# Changing a minibinder against a transferase

The target is a transferase, or possibly one domain of it: MIEELEDETGAVIRYRRHANGRGLVAPTARVAESAYIEPTAYVEADARVGLDAYVGAGSWIDRGTTIGDRTFVGANVHIGAGSVVGSNVKIGSNAKIGSDAMIGNGARIERDAQLNPGSVITGRDAAPARDALRAAPRQARRAA

The starting design is a 64-residue minibinder: SKLSPSEIIRKLFKPDSPMRDEDYDAARRFIEEQLPDASEDEIDEVLSAVVRHWHREYERRQQQ

Predicted complex (target, then binder):
């Protein structure tokens, strides 16, 4: 079923209802069948949502954004265009992620977080830069 | 086996709504407690299954 909505510029945007969760998905988006998209969530053109991912109510996955497998996106999250979110990420509710952000696998983004465009958040699977810095013990670290 | 997603949901939650941040965090913590030797990847896989089964159960309840 195709639903048509008007965006802020007055352009008509077509969506289909994703079977798992009934969320709105643009025709050119690629959403895995096993992903759950809440009925009030939007997945825009050319976005990709991986296996078993969850997109919470009111969330907005903007154009060209990639959401990795098993990633949990809370309620009322906006992920800006072109962002790449890895697998097994938890994005807390009300987070606002700017365009072209990169969020590594296993990262945990707090509720209400605001990330600037182009932000890079290392995930838990990345080489632990903090651990490399820890190997040269200087002063107090924010580790732990 | 011992830690099926259905058992986790039944013990922790009654999914009368879609999963919220708090539910996710509680489920993860519970899984970590039940599987203290599991790797982060193993915990992520179990948690993902719990999220999926949570929403399947929620939808089943909506259709009654």
């Amino acid at each position: 079923m195709i639903e048509e909505l008007e965006d802020e510029t007055g352009a008509v945007i077509r969506y289909r209802r994703h079977a798992n969760g009934r969320g709105l998905v643009a025709p050119t988006a690629r959403v895995a069948e096993s992903a759950y998209i809440e009925p009030t969530a939007y997945v825009e053109a050319d976005a990709r949502v991986g296996l078993d991912a969850y997109v919470g109510a009111g969330s907005w996955i903007d154009r060209g954004t990639t959401i990795g497998d098993r990633t949990f996106v809370g309620a009322n999250v906006h992920i800006g265009a072109g962002s790449v979110v890895g697998s097994n990420v938890k994005i807390g509710s009300n987070a606002k992620i700017g365009s072209d952000a990169m969020i590594g696998n296993g990262a945990r983004i707090e509720r209400d977080a605001q990330l600037n465009p182009g932000s890079v958040i290392t995930g838990r699977d990345a080489a632990p830069a903090r651990d490399a810095l820890r190997a040269a013990p200087r002063q107090a670290r924010r580790a732990a | 086996s011992k830690l099926s997603p259905s058992e986790i949901i039944r013990k922790l939650f009654k999914p009368d709504s879609p999963m919220r941040d708090e539910d996710y965090d509680a489920a993860r913590r519970f899984i970590e407690e039940q599987l203290p030797d599991a790797s982060e990847d193993e915990i992520d896989e179990v948690l993902s299954a719990v999220v999926r089964h949570w929403h399947r159960e929620y939808e089943r309840r909506q259709q009654q």

All structures, and the effects attributed to each change, are computed predictions rather than measurements.

## Candidate 1: E40L/D44A/H55Y

In the binder's third helix, E40 lies against target R124, D44 forms a salt bridge with that arginine and touches target N88, and H55 rests on target Y36 and Y54.

Predicted affinity decreases sharply, and the starting design is kept. No reliable binding position emerges, possibly because two acidic groups beside the arginine are gone.

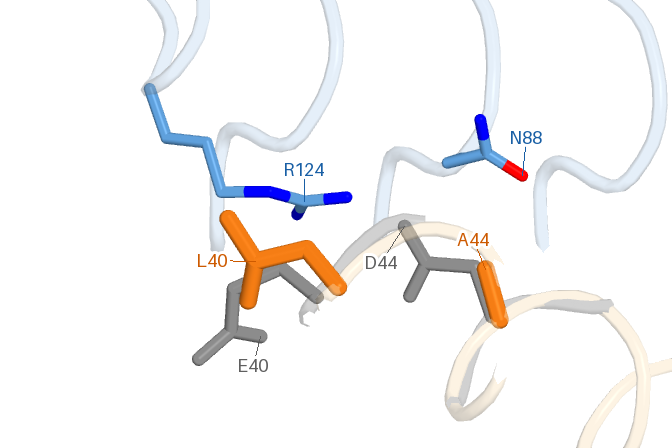
D44A and E40L overlaid on the earlier pose near target N88 and R124, with old side chains gray, new ones orange and target residues blue. These views use one predicted model apiece and draw its polar contacts as dashes; some don't hold up in repeat predictions, and the text doesn't count them.

## Candidate 2: R28K/S48K/E59Q

Binder R28, in the second helix, sits near the like charges of target R108 and R124. In the third helix, S48 touches target R70, and E59 hydrogen-bonds to target Y36.

The predicted effect is strongly negative, and the binder's placement becomes uncertain. A lysine at position 48 may be repelled by target R70.

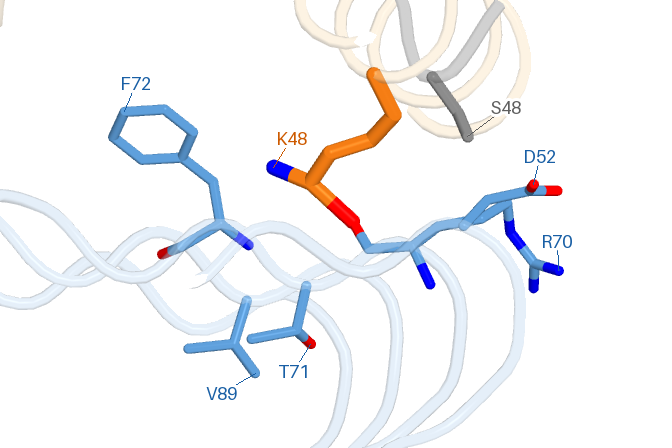
S48K with target D52, R70 and F72.

## Candidate 3: D21K/D41Y/H55T

Binder D21, in the second helix, fits against target K90, G92 and S93 and hydrogen-bonds to the serine's backbone and side chain. Binder D41 pairs with target R124, while H55 contacts target Y36 and Y54.

Predicted affinity falls steeply, leaving no dependable contacts to inspect. Reversing a charge beside target K90 and removing a salt bridge are both plausible causes.

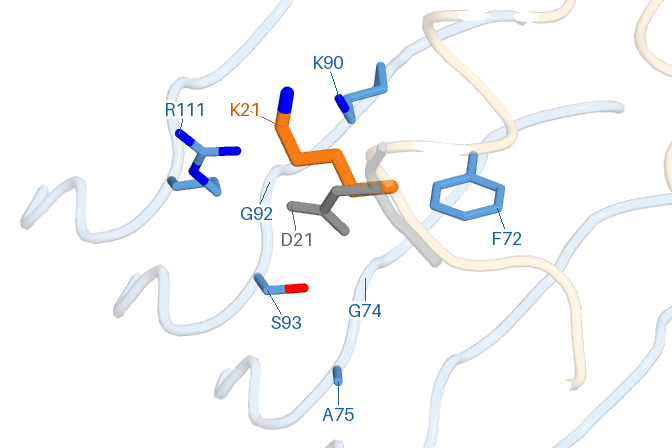
D21K overlaid on the earlier pose near target K90, G92 and S93.

## Candidate 4: M19T/D21Q/H55L

M19, in the binder loop before the second helix, touches target F72. Binder D21 and H55 meet target S93 and the Y36 and Y54 pair, respectively.

The changes have a large negative predicted effect, and the complex is poorly defined. Threonine may be too short to cover the phenylalanine, and glutamine lacks aspartate's charge.

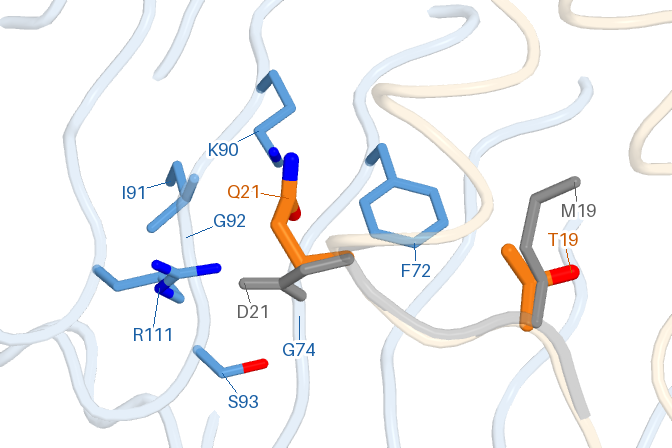
D21Q and M19T overlaid on the earlier pose near target F72, K90 and S93.

## Candidate 5: D21E/D41W/Y58I

Binder D21 hydrogen-bonds to target S93, D41 forms a salt bridge with target R124, and Y58 in the third helix only grazes target Y36.

Predicted affinity decreases greatly, with no clear docking position. Glutamate keeps the charge but may overreach the serine, while tryptophan cannot replace the salt bridge.

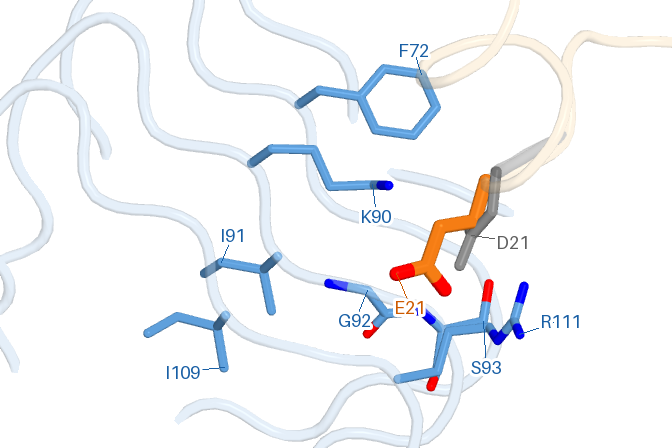
D21E overlaid on the earlier pose near target K90, S93 and R111.

## Candidate 6: D25K/D44S/S48E

D25, in the binder's second helix, forms a salt bridge with target K90. Binder D44 pairs with target R124, and S48 adjoins target R70.

The predicted effect is very negative, and the new contacts are unresolved. Glutamate might suit target R70, but losing two salt bridges probably outweighs any benefit.

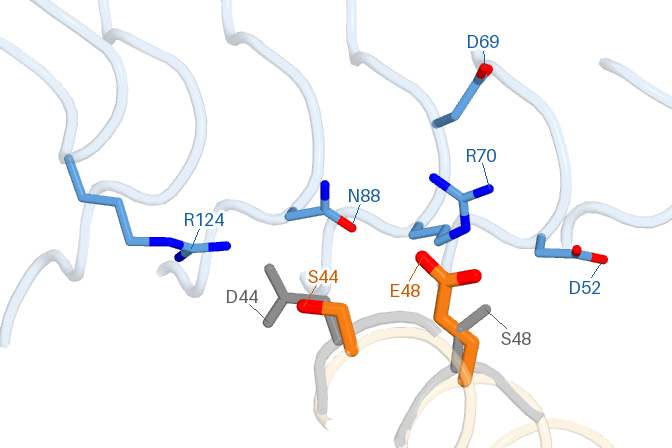
D44S and S48E overlaid on the earlier pose near target R70, N88 and R124.

## Candidate 7: D44T/R52G/E59D

Along the binder's third helix, D44 pairs with target R124, R52 pairs with target D52, and E59 reaches target Y36.

A large decrease in predicted affinity follows, without a settled binding position. Neither threonine nor glycine can form a salt bridge, and the shorter aspartate may miss the tyrosine.

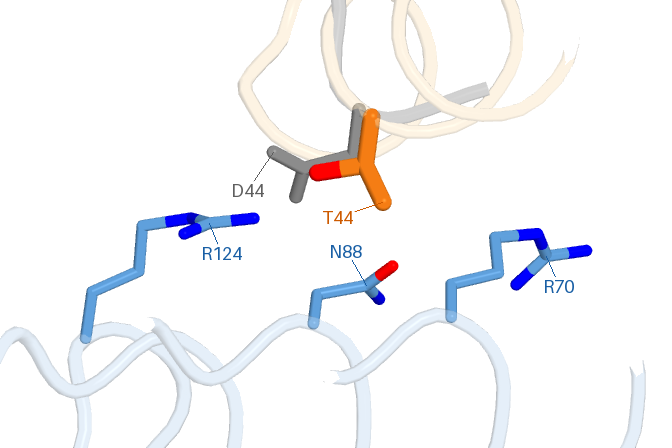
D44T overlaid on the earlier pose near target R70, N88 and R124.

## Candidate 8: D25E/R28G/D41G

Binder D25 and D41 offset the charges of target K90 and R124, while binder R28 lies against target R108.

Predicted affinity drops far below that of the starting design, which is still the best design so far. The binder cannot be placed reliably. Removing R28 might ease repulsion, but D41G forfeits a salt bridge, and two glycines may loosen the helices.

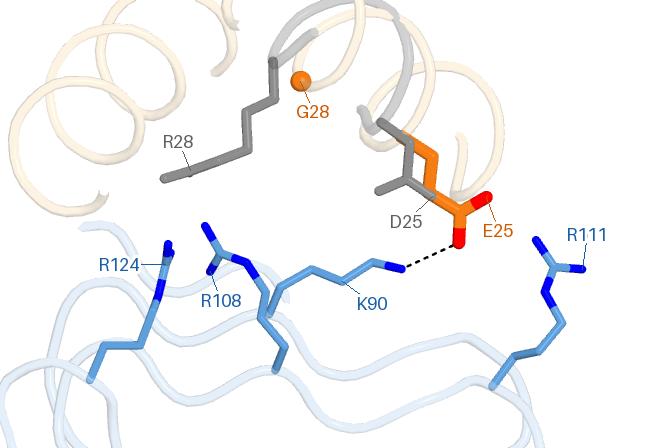
D25E and R28G with target K90, R108, R111 and R124.

## Candidate 9: R10E/R52K/H53E

Binder R10, in the first helix, and H53, in the third, make no lasting contact with the target. Binder R52 forms a salt bridge with target D52.

Predicted affinity increases, and all three changes are carried forward. Binder K52 keeps the salt bridge, neither glutamate engages the target steadily, and binder V51 loses its contact with target Y54. These contacts do not explain the gain. A more negative binder may suit this largely basic site, although no change is tested alone.

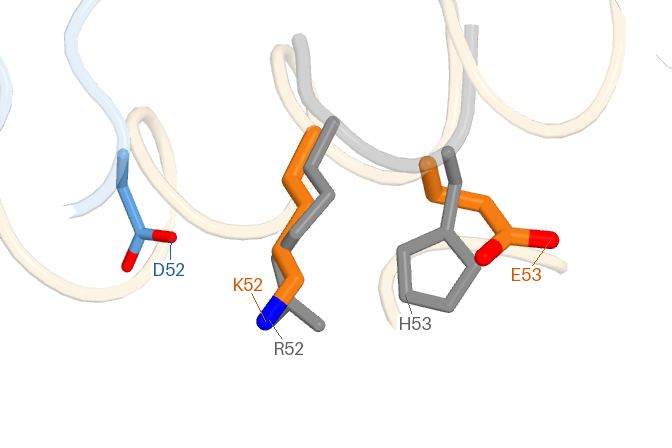
R52K and H53E with target D52.

## Candidate 10: Y24I/K52F/E59K

Y24, in the binder's second helix, rests against target F72 and K90. Binder K52 pairs with target D52, and E59 hydrogen-bonds to target Y36.

Relative to candidate 9, the predicted effect is strongly negative. No trustworthy arrangement appears, perhaps because aromatic packing, a salt bridge and a hydrogen bond are disturbed together.

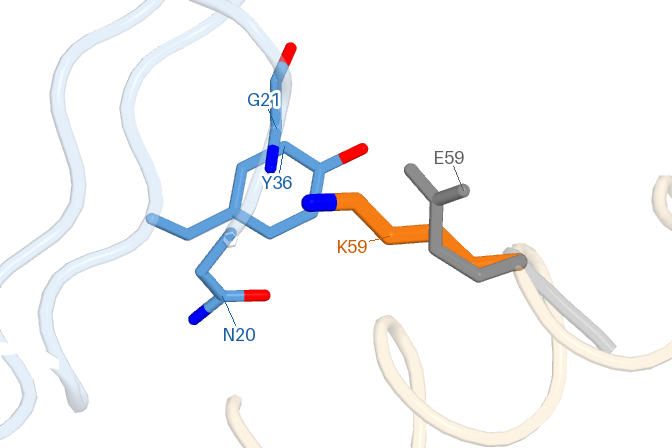
E59K overlaid on the earlier pose near target N20, G21 and Y36.

## Candidate 11: D25Q/H55F/E59W

Binder D25 pairs with target K90. Binder H55 and E59 both touch target Y36, and the histidine also meets target Y54.

Predicted affinity decreases substantially, and the interface becomes uncertain. Glutamine gives up the charge pair, and the larger rings may crowd the target's tyrosines.

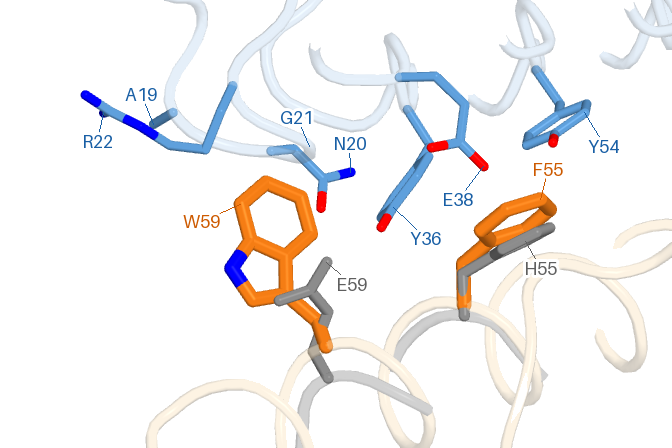
E59W and H55F overlaid on the earlier pose near target Y36, E38 and Y54.

## Candidate 12: Y24W/E40Y/V51Y

Binder Y24 and V51 approach target F72 from the second and third helices, while binder E40 lies against target R124.

The predicted effect is again heavily negative, with no well-defined complex. All three replacements are larger, and the space around target F72 may not accommodate extra bulk.

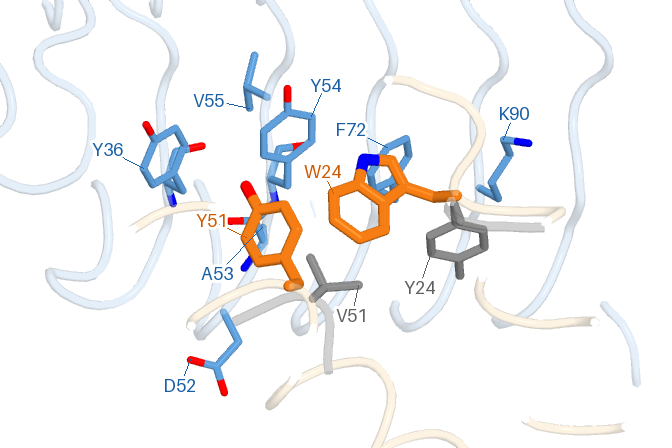
Y24W and V51Y overlaid on the earlier pose near target Y54, F72 and K90.

## Candidate 13: I9V/A49G/W54Y

Binder I9 lies in the first helix, and A49 and W54 lie in the third. None touches the target consistently.

The predicted effect is positive, making this the best design so far. The smaller replacements also lack steady target contacts. In this model, binder V51 again touches target Y54, K52 rests against its partner, target D52, and D21 has a salt bridge with target R111. A subtle adjustment of the helices could be responsible, but the contacts do not establish a cause.

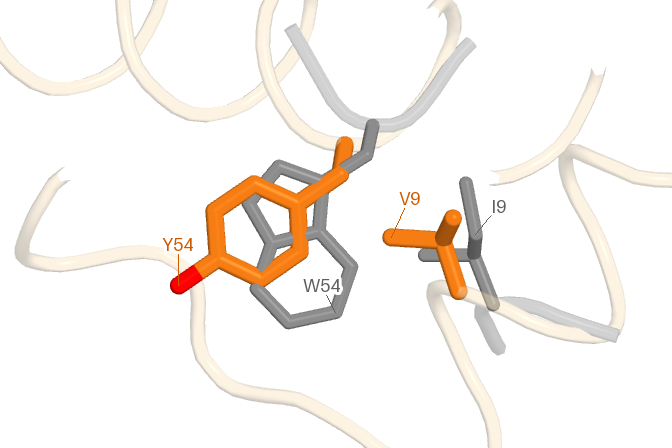
I9V and W54Y in the binder, with no target residue close enough to draw.

## Candidate 14: M19R/Y24F/K52R

Binder M19 and Y24 share target F72, with the tyrosine also touching target K90. Binder K52 pairs with target D52.

Compared with candidate 13, predicted affinity decreases sharply, and the binding position is unclear. Arginine at position 52 forms the salt bridge in the starting design, so suspicion falls more on the new charge near target F72 or the missing tyrosine hydroxyl.

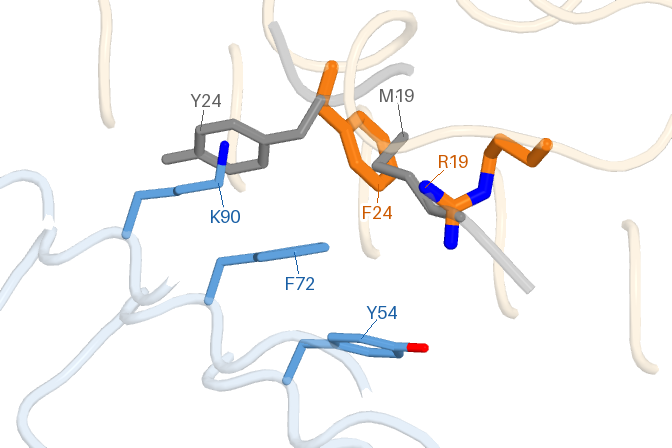
Y24F and M19R overlaid on the earlier pose near target Y54, F72 and K90.

## Candidate 15: M19L/Y24F/K52N

The same binder positions change: M19 and Y24 beside target F72, and K52 opposite target D52.

The predicted effect is strongly negative, and no dependable contacts can be assigned. Although leucine and phenylalanine are conservative replacements, asparagine removes a charge pair. Y24F is shared with the previous candidate, which suggests, without proving, that the hydroxyl matters.

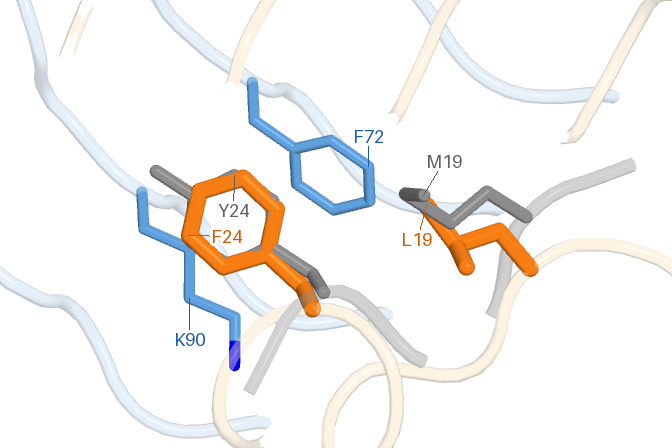
Y24F and M19L with target F72 and K90.

## Candidate 16: Y24I/K52N/H55V

Binder Y24 contacts target F72 and K90, K52 pairs with target D52, and H55 lies on target Y36 and Y54.

Predicted affinity falls greatly, and the binder's orientation is unresolved. Besides the lost salt bridge, branched aliphatic side chains may be poor substitutes for flat rings on this aromatic surface.

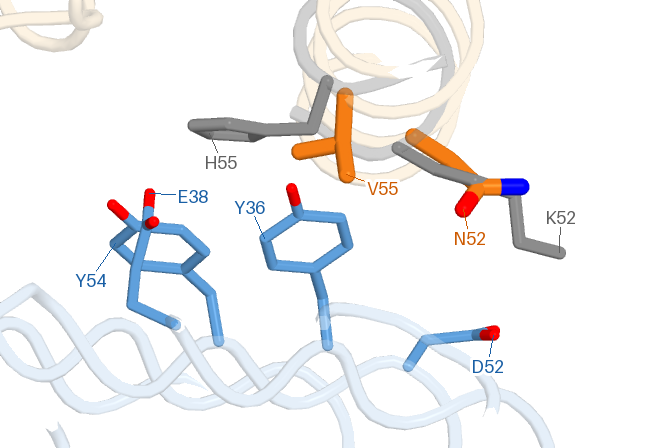
H55V and K52N overlaid on the earlier pose near target Y36, D52 and Y54.

## Candidate 17: M19R/E40R/E59K

Binder M19 touches target F72, E40 touches target R124, and E59 hydrogen-bonds to target Y36.

Together these changes have a large negative predicted effect and yield no reliable complex. Three added positive charges probably oppose the basic site, most directly beside target R124.

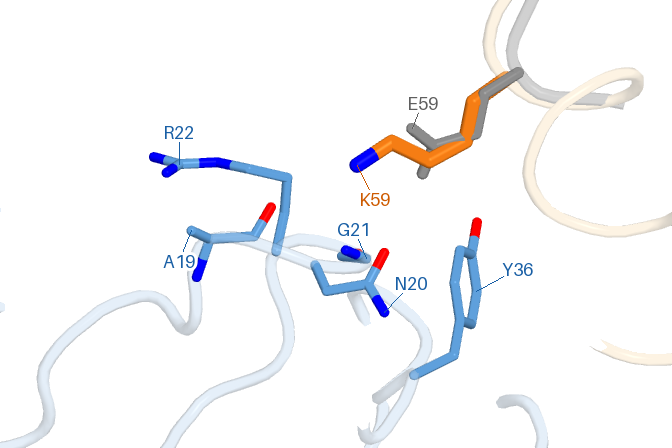
E59K overlaid on the earlier pose near target G21, R22 and Y36.

## Candidate 18: D21E/D25P/V51A

Binder D21 engages target S93 and R111, D25 pairs with target K90, and V51 sits against target Y54 and F72.

Predicted affinity decreases steeply, and the changes are discarded. With the placement uncertain, several causes are possible: proline removes a salt bridge and may distort the second helix, glutamate may be too long, and alanine covers less aromatic surface.

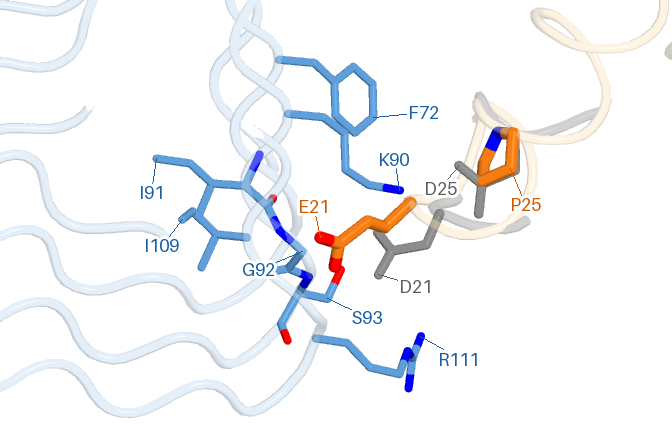
D21E and D25P overlaid on the earlier pose near target K90, S93 and R111.

## The final design and what the predictions favor

Candidate 13 is the best overall. It carries I9V/R10E/A49G/R52K/H53E/W54Y and has a confidently modelled interface, with predicted affinity far above that of the starting design.

Its sequence is: SKLSPSEIVEKLFKPDSPMRDEDYDAARRFIEEQLPDASEDEIDEVLSGVVKEYHREYERRQQQ

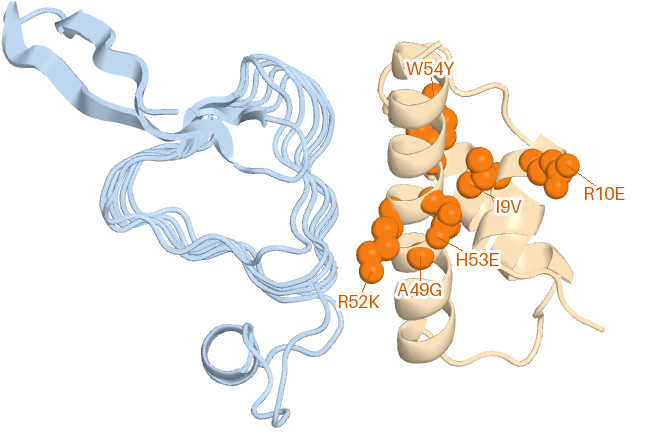
The final complex, with the target pale blue, the binder pale orange and side chains that differ from the start as orange spheres.

The predictions favor acidic binder residues facing the target's basic loops: aspartate at position 21 for target S93 and R111, aspartate at 25 for target K90, and acids at 40, 41 and 44 around target R124. A positive side chain at binder position 52, lysine in the final design, complements target D52.

On the aromatic surface, they favor the binder's flexible M19, aromatic Y24 and compact V51 around target F72, together with H55 against target Y36 and Y54 and a hydrogen-bonding E59 beside target Y36.

They disfavor combinations that remove interface acids, add positive charge near basic residues, resize the side chains on the aromatic surface, or put glycine or proline at contacting helix positions. Because every candidate combines three changes, each positional preference remains an inference. Both predicted gains preserve the interface chemistry and mainly alter residues that have no steady contact with the target.